The target is a dihydrolipoamide acyltransferase from Bacteroidales, or possibly one domain of it. Its binding site runs along a strand near the N-terminus, flanked by a neighboring strand and a helix.

Target sequence: MNINDISVKKYTVADKDSAVNLGSGGLNVFGTPALVAKMEQTALEMVRPDLDANSDTVGIEINVKHVKATAIGKTVTVEAKIVNIDGRKICFEITATDEAGDVIGTAYHERFVVDKQRFMSKLQ

Starting minibinder, 65 residues: RTVTAYFKINGVPRRARYTDDDDDDDDDEDDEEIAAALLERSKKHFKKNPDKLEAEIVSIEVKNQ

At the start, the binder's second strand paired with the target's backbone at Ile6, Val8 and Lys10, while its helix reached across to the target's Glu79 and Lys81. All structures and binding effects described here were computed, not measured. Each candidate was made from the template, the best design up to that point, and compared with it.

## Candidate 1: strand and helix

With T19W, R41L and S42L, predicted affinity was far lower. Binder Thr19 had paired with the target's Val8 and Lys10, Arg41 had formed a salt bridge to target Glu79, and Ser42 had only grazed target Ile6. Leucine cannot make that bridge, but with no reliable model of the complex, the cause remained uncertain.

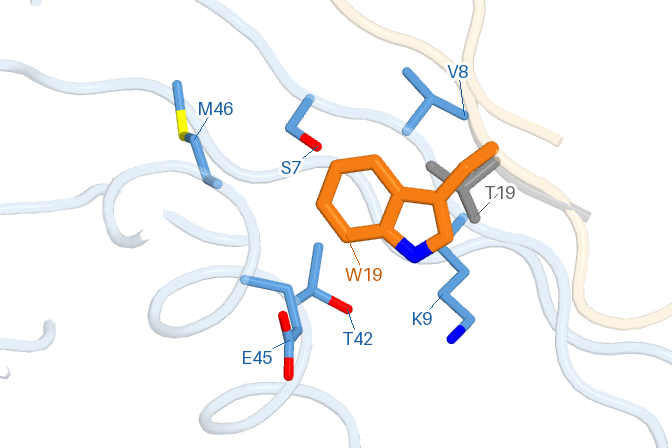
T19W near target Val8, Lys9 and Glu45, with the old side chain gray, the new one orange and target residues blue. Here and below, any dashes link polar atoms that lie close in one sampled model; the discussion ignores those that don't recur across predictions.

## Candidate 2: position 41

R41K scored below the template. Like arginine, lysine lay against the target's Ile6 and Val8 and formed a salt bridge with Glu79. Charge alone therefore seemed insufficient, and arginine's longer reach and flat guanidinium group may fit this spot better.

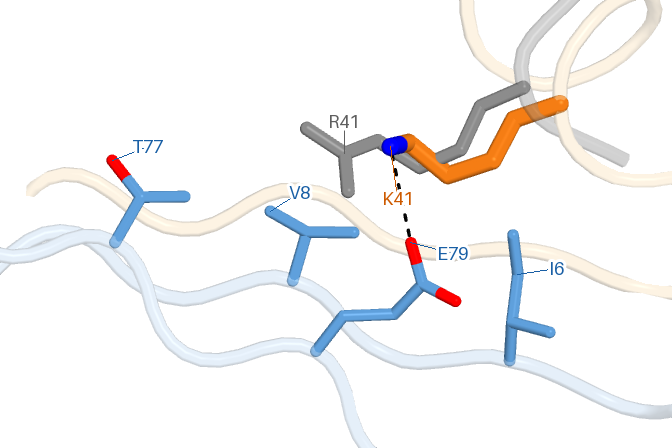
R41K beside target Ile6, Val8 and Glu79.

## Candidate 3: position 63

K63R was predicted to be tolerated, scoring about level with the template, which was kept. Neither side chain, on the binder's third strand, made lasting contact with the target.

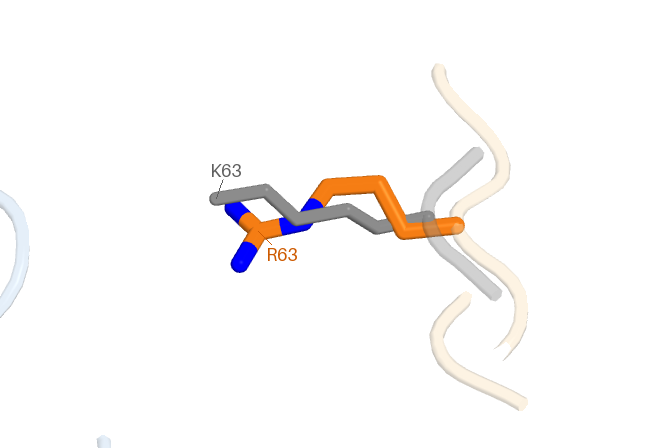
K63R, with no target residue close enough to show.

## Candidate 4: position 21

The calculation disfavored D21E. Binder Asp21, in the loop after the pairing strand, had formed a salt bridge with target Lys9. Glutamate instead made a backbone hydrogen bond to target Lys10, suggesting that the same charge on a longer side chain sat differently.

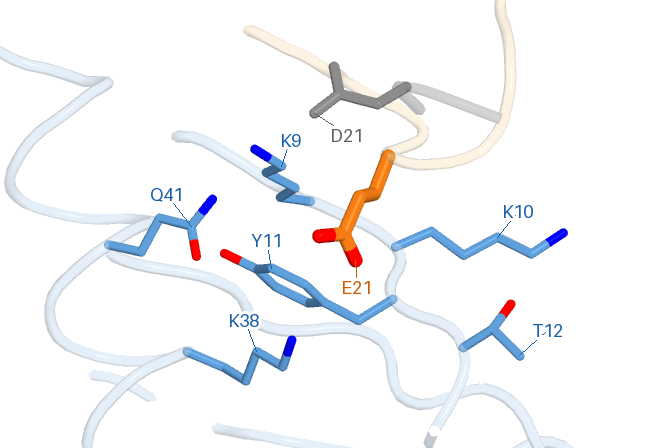
D21E near target Lys9, Lys10 and Tyr11.

## Candidate 5: the second strand

R15L, Y18E and D20Q were expected to give a much weaker binder, and no dependable complex emerged. Binder Arg15 had formed salt bridges with the target's Asp5 and Asp50, while Tyr18 covered target Val8 and Asp20 touched target Lys10. Removing a charge from the acidic patch and putting one beside valine could both have hurt.

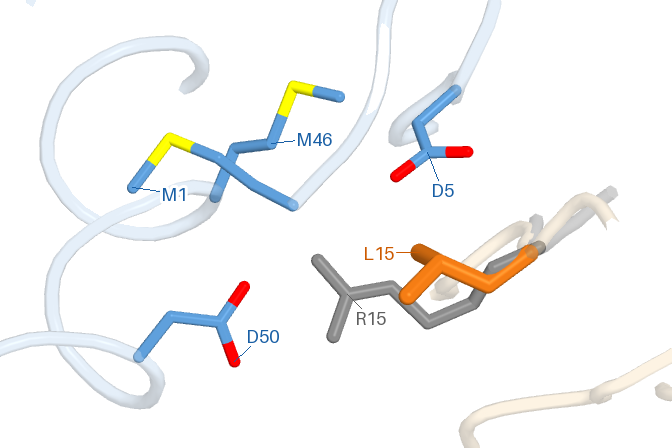
R15L near target Asp5, Met46 and Asp50.

## Candidate 6: position 7

F7L raised predicted affinity and was carried into the template. Neither residue, on the binder's first strand, steadily touched the target, so contacts did not explain the gain. Leucine may have suited the binder's own fold better.

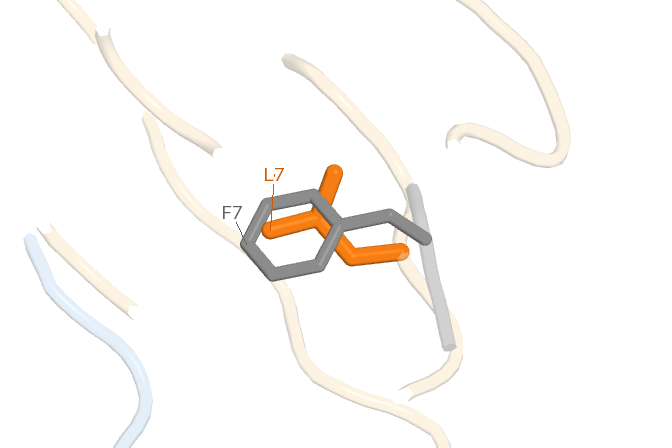
F7L, with no target residue within drawing range.

## Candidate 7: three arginines

R14E, R15E and R17N scored far below the template, without a trustworthy bound structure. These strand arginines had contacted the target from Asn4 to Val8, with Arg17 also hydrogen bonding to the backbone of target Met46. Glutamate at binder position 15 might have been repelled by target Asp5 and Asp50, though it was not tested alone.

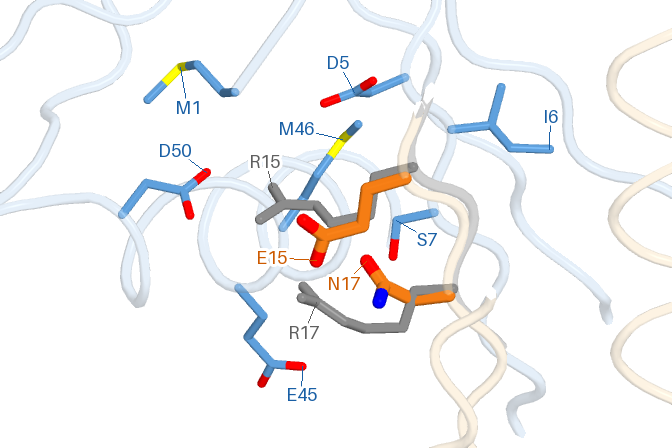
R15E and R17N, laid onto the earlier design's pose, near target Asp5, Ser7, Met46 and Asp50.

## Candidate 8: strand and loop

The calculation favored R14L, R15K and D24V, and all three entered the template. Binder Leu14 rested against target Asn4, as arginine had. Lys15 kept the backbone bonds and the salt bridge to target Asp50, but lost the bridge to Asp5. Loop position 24 had no steady contact before or after, leaving the gain unexplained by contacts.

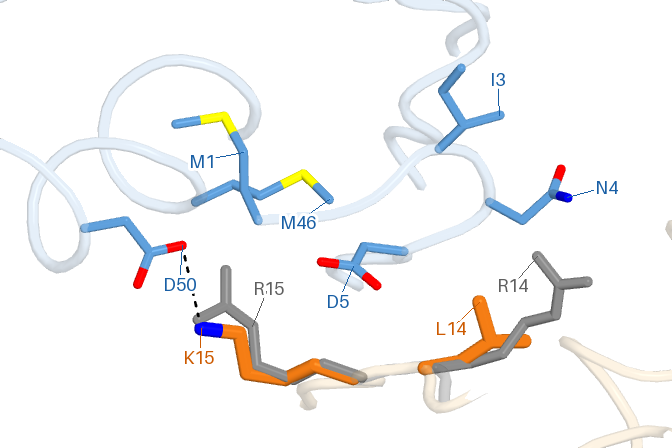
R15K and R14L near target Asn4, Asp5 and Asp50.

## Candidate 9: positions 15, 19 and 54

Predicted affinity was lower with K15R, T19D and E54D. Binder Arg15 regained the salt bridge to target Asp5, and position 54 stayed off the interface. Asp19 formed a bridge to target Lys9 but sat near target Glu45, while binder Asp21 lost its own bridge to Lys9. Repulsion and competition may have outweighed the gains.

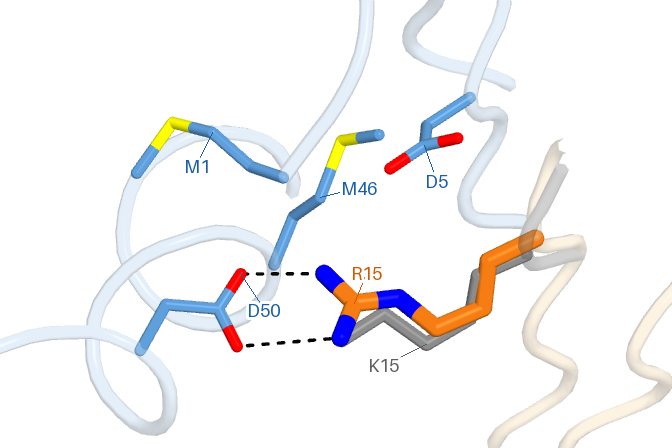
K15R near target Asp5 and Asp50.

## Candidate 10: positions 19, 20 and 30

T19S, D20V and D30S were predicted to be advantageous, and this became the template. Binder Ser19 kept the backbone pairing but lost threonine's contact with target Lys9, which binder Asp21 now lay against. Val20, a good strand former, touched target Lys10 without aspartate's salt bridge, and position 30 made no steady contact.

Binder Pro13 also gained a backbone hydrogen bond to target Asn2, and Arg17 moved its bond from target Met46 to Glu45. The strand may have settled better, though no single change could be credited.

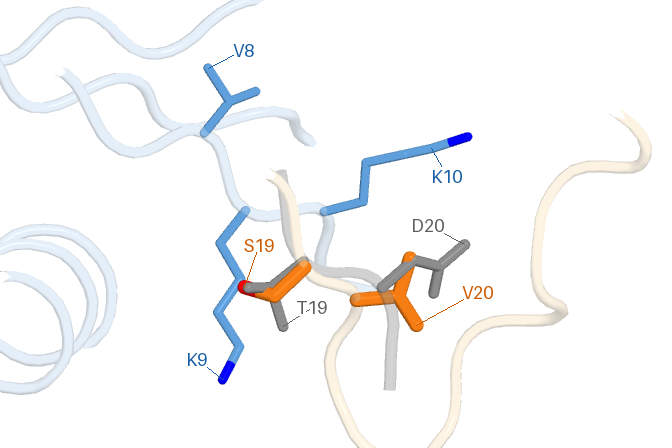
T19S and D20V alongside target Val8, Lys9 and Lys10.

## Candidate 11: positions 15, 21 and 42

K15R, D21Y and S42P were predicted to be very damaging, and the binder could not be placed reliably. Arginine preserved the charge at position 15, but tyrosine added bulk where binder Asp21 had nestled against target Lys9 and Tyr11. Proline at 42 could also have distorted the binder's helix.

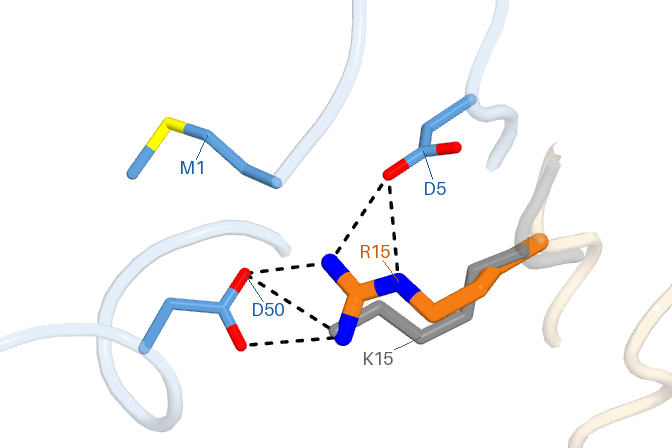
K15R beside target Met1, Asp5 and Asp50.

## Candidate 12: positions 20, 38 and 45

Together, V20Q, L38Y and H45E lowered predicted affinity sharply. Binder Gln20 only brushed target Lys10, where valine had rested. In the helix, Glu45 formed a salt bridge with target Lys81 but lost histidine's hydrogen bond to Glu79. Tyr38 touched target Ile6 as well as Val8, while binder Arg41 lost both contacts, perhaps crowded out by the ring.

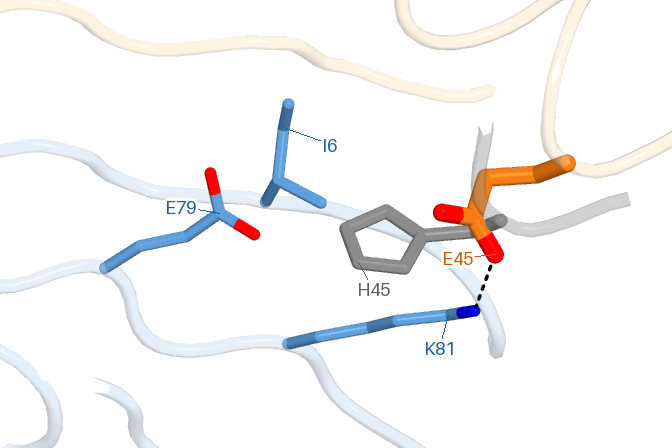
H45E near target Glu79 and Lys81.

## Candidate 13: position 21

D21Y alone was strongly disfavored by the calculation. Tyrosine hydrogen bonded to the target's Lys9, Gln41 and Glu45, but gave up aspartate's contact with Tyr11 and backbone bond to Lys10. Binder Asp27 and Leu38 also lost their holds on target Lys10 and Val8, suggesting that the ring shifted the wider interface.

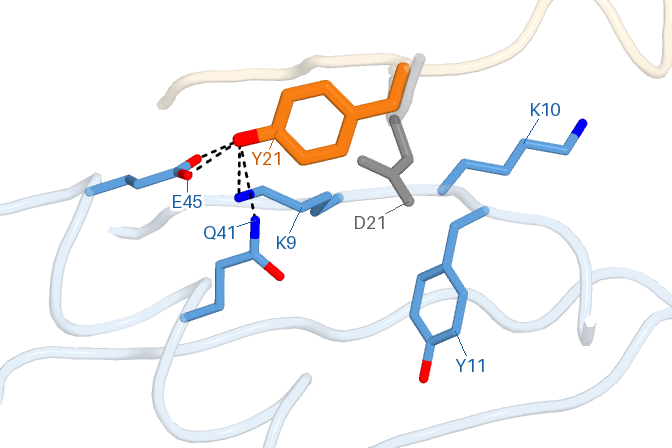
D21Y among target Lys9, Gln41 and Glu45.

## Candidate 14: positions 15, 18 and 38

A much weaker binder was expected from K15E, Y18F and L38F, with no convincing bound model. Glutamate reversed the charge that had paired with target Asp50, a plausible cause. However, the phenylalanines replaced residues lying against target Val8 and could have contributed.

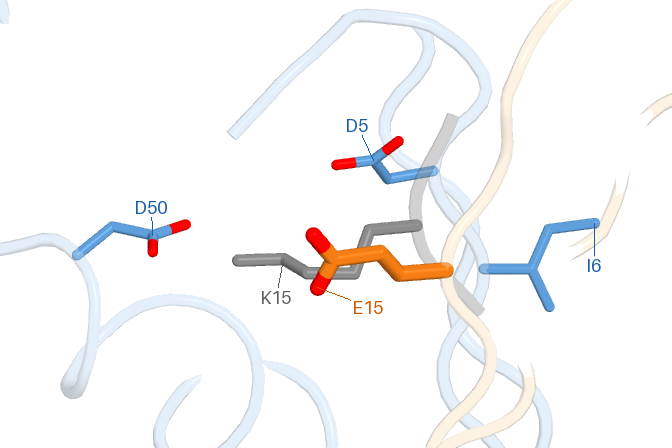
K15E near target Asp5, Ile6 and Asp50.

## Candidate 15: loop and helix

D21T, V24T and R41P scored far below the template and yielded no reliable complex. Binder Asp21 and Val24 had by now covered the target from Lys9 to Thr12. Besides altering both, this candidate removed Arg41's salt bridge to target Glu79 and risked kinking the helix.

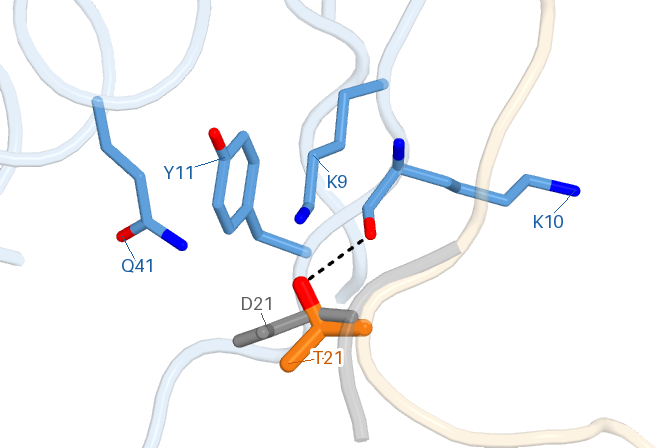
D21T near target Lys9, Lys10 and Tyr11.

## Candidate 16: positions 8, 15 and 19

The calculation disfavored K8L, K15R and S19T. Binder position 8 stayed off the target, Arg15 matched lysine's contacts, and Thr19 regained contact with target Lys9. However, binder Pro13 lost its bond to target Asn2, and Arg17 left Ser7 and switched from Glu45 back to Met46. This partly undid the rearrangement in candidate 10, possibly explaining the decline.

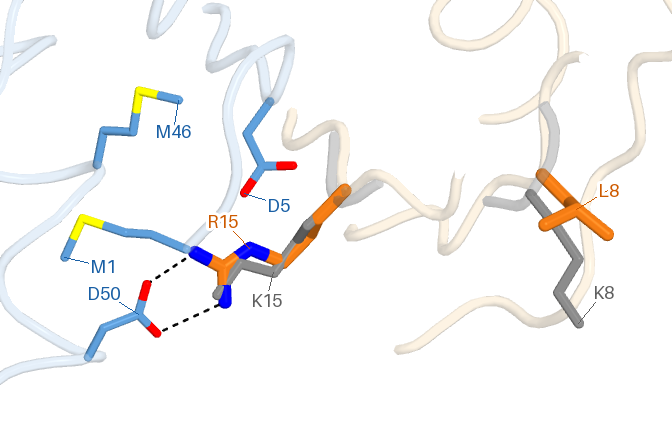
K15R and K8L, shown with target Asp5, Met46 and Asp50.

## Candidate 17: positions 18, 23 and 41

Predicted affinity fell steeply with Y18E, D23L and R41P, and the binding arrangement was uncertain. Binder Asp23 had scarcely reached target Thr12, but Tyr18 and Arg41 had both covered target Val8. Losing that cover, or disrupting the helix, could account for the result.

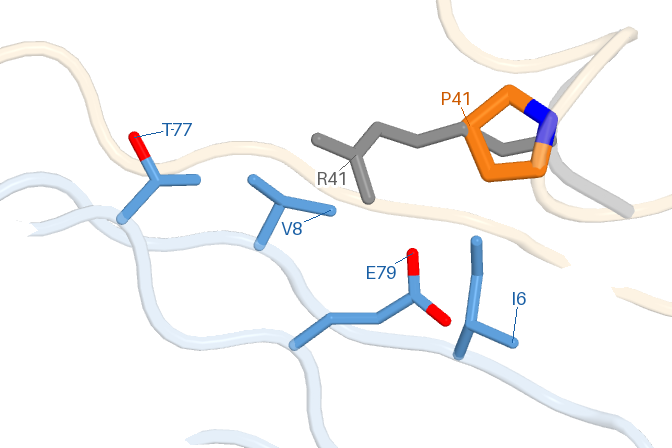
R41P near target Ile6, Val8 and Glu79.

## Candidate 18: positions 21, 41 and 42

D21N, R41Y and S42T were predicted to be highly damaging. Binder Asn21 kept aspartate's contacts and added a hydrogen bond to target Gln41, while Thr42, like serine, only grazed target Ile6. Tyr41 traded the salt bridge to target Glu79 for a hydrogen bond and left Val8. Binder Leu38 and His45 also lost target Val8 and Lys81, suggesting a poorly seated helix.

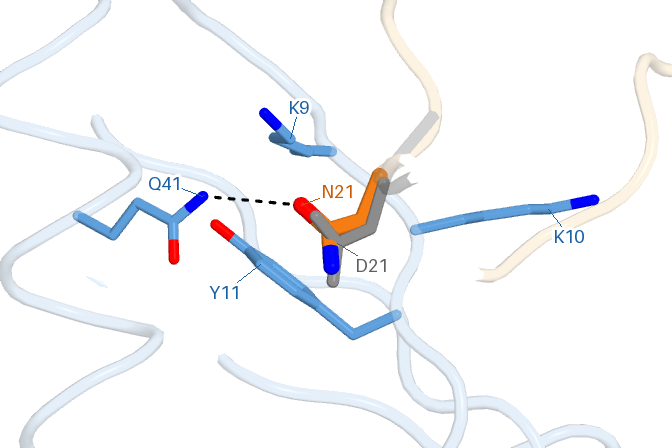
D21N near target Lys9, Tyr11 and Gln41.

## What the target wants

The best design was candidate 10, carrying F7L, R14L, R15K, T19S, D20V, D24V and D30S. It scored far above the start, with a confidently modelled interface.

Final sequence: RTVTAYLKINGVPLKARYSVDDDVDDDDESDEEIAAALLERSKKHFKKNPDKLEAEIVSIEVKNQ

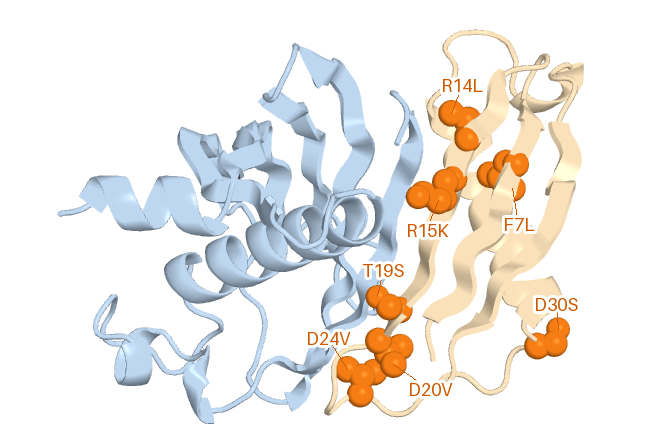
The final complex, with the target pale blue, the binder pale orange and side chains that differ from the start as orange spheres.

The predictions favor a binder strand whose positions 15, 17 and 19 pair with the backbone of the target's Ile6, Val8 and Lys10. Along it, the best design used lysine at 15 to meet target Asp50, arginine at 17 to reach the target's helix, tyrosine at 18 over target Val8, and serine and valine at 19 and 20. These preferences came from grouped changes and are tentative.

Single changes gave firmer evidence, favoring Asp21 over glutamate or tyrosine, Arg41 over lysine, and Leu7 over phenylalanine away from the interface. The binder's helix appears to need Leu38 and Arg41 over the target's hydrophobic Ile6 and Val8, with Arg41 and His45 engaging its Glu79 and Lys81.

The calculations argue against a bulky residue at binder position 21 and, less directly, against acids at 15, 18 or 19, rings at 38 and prolines in the helix. New hydrogen bonds or salt bridges did not reliably raise predicted affinity, especially when existing contacts were lost.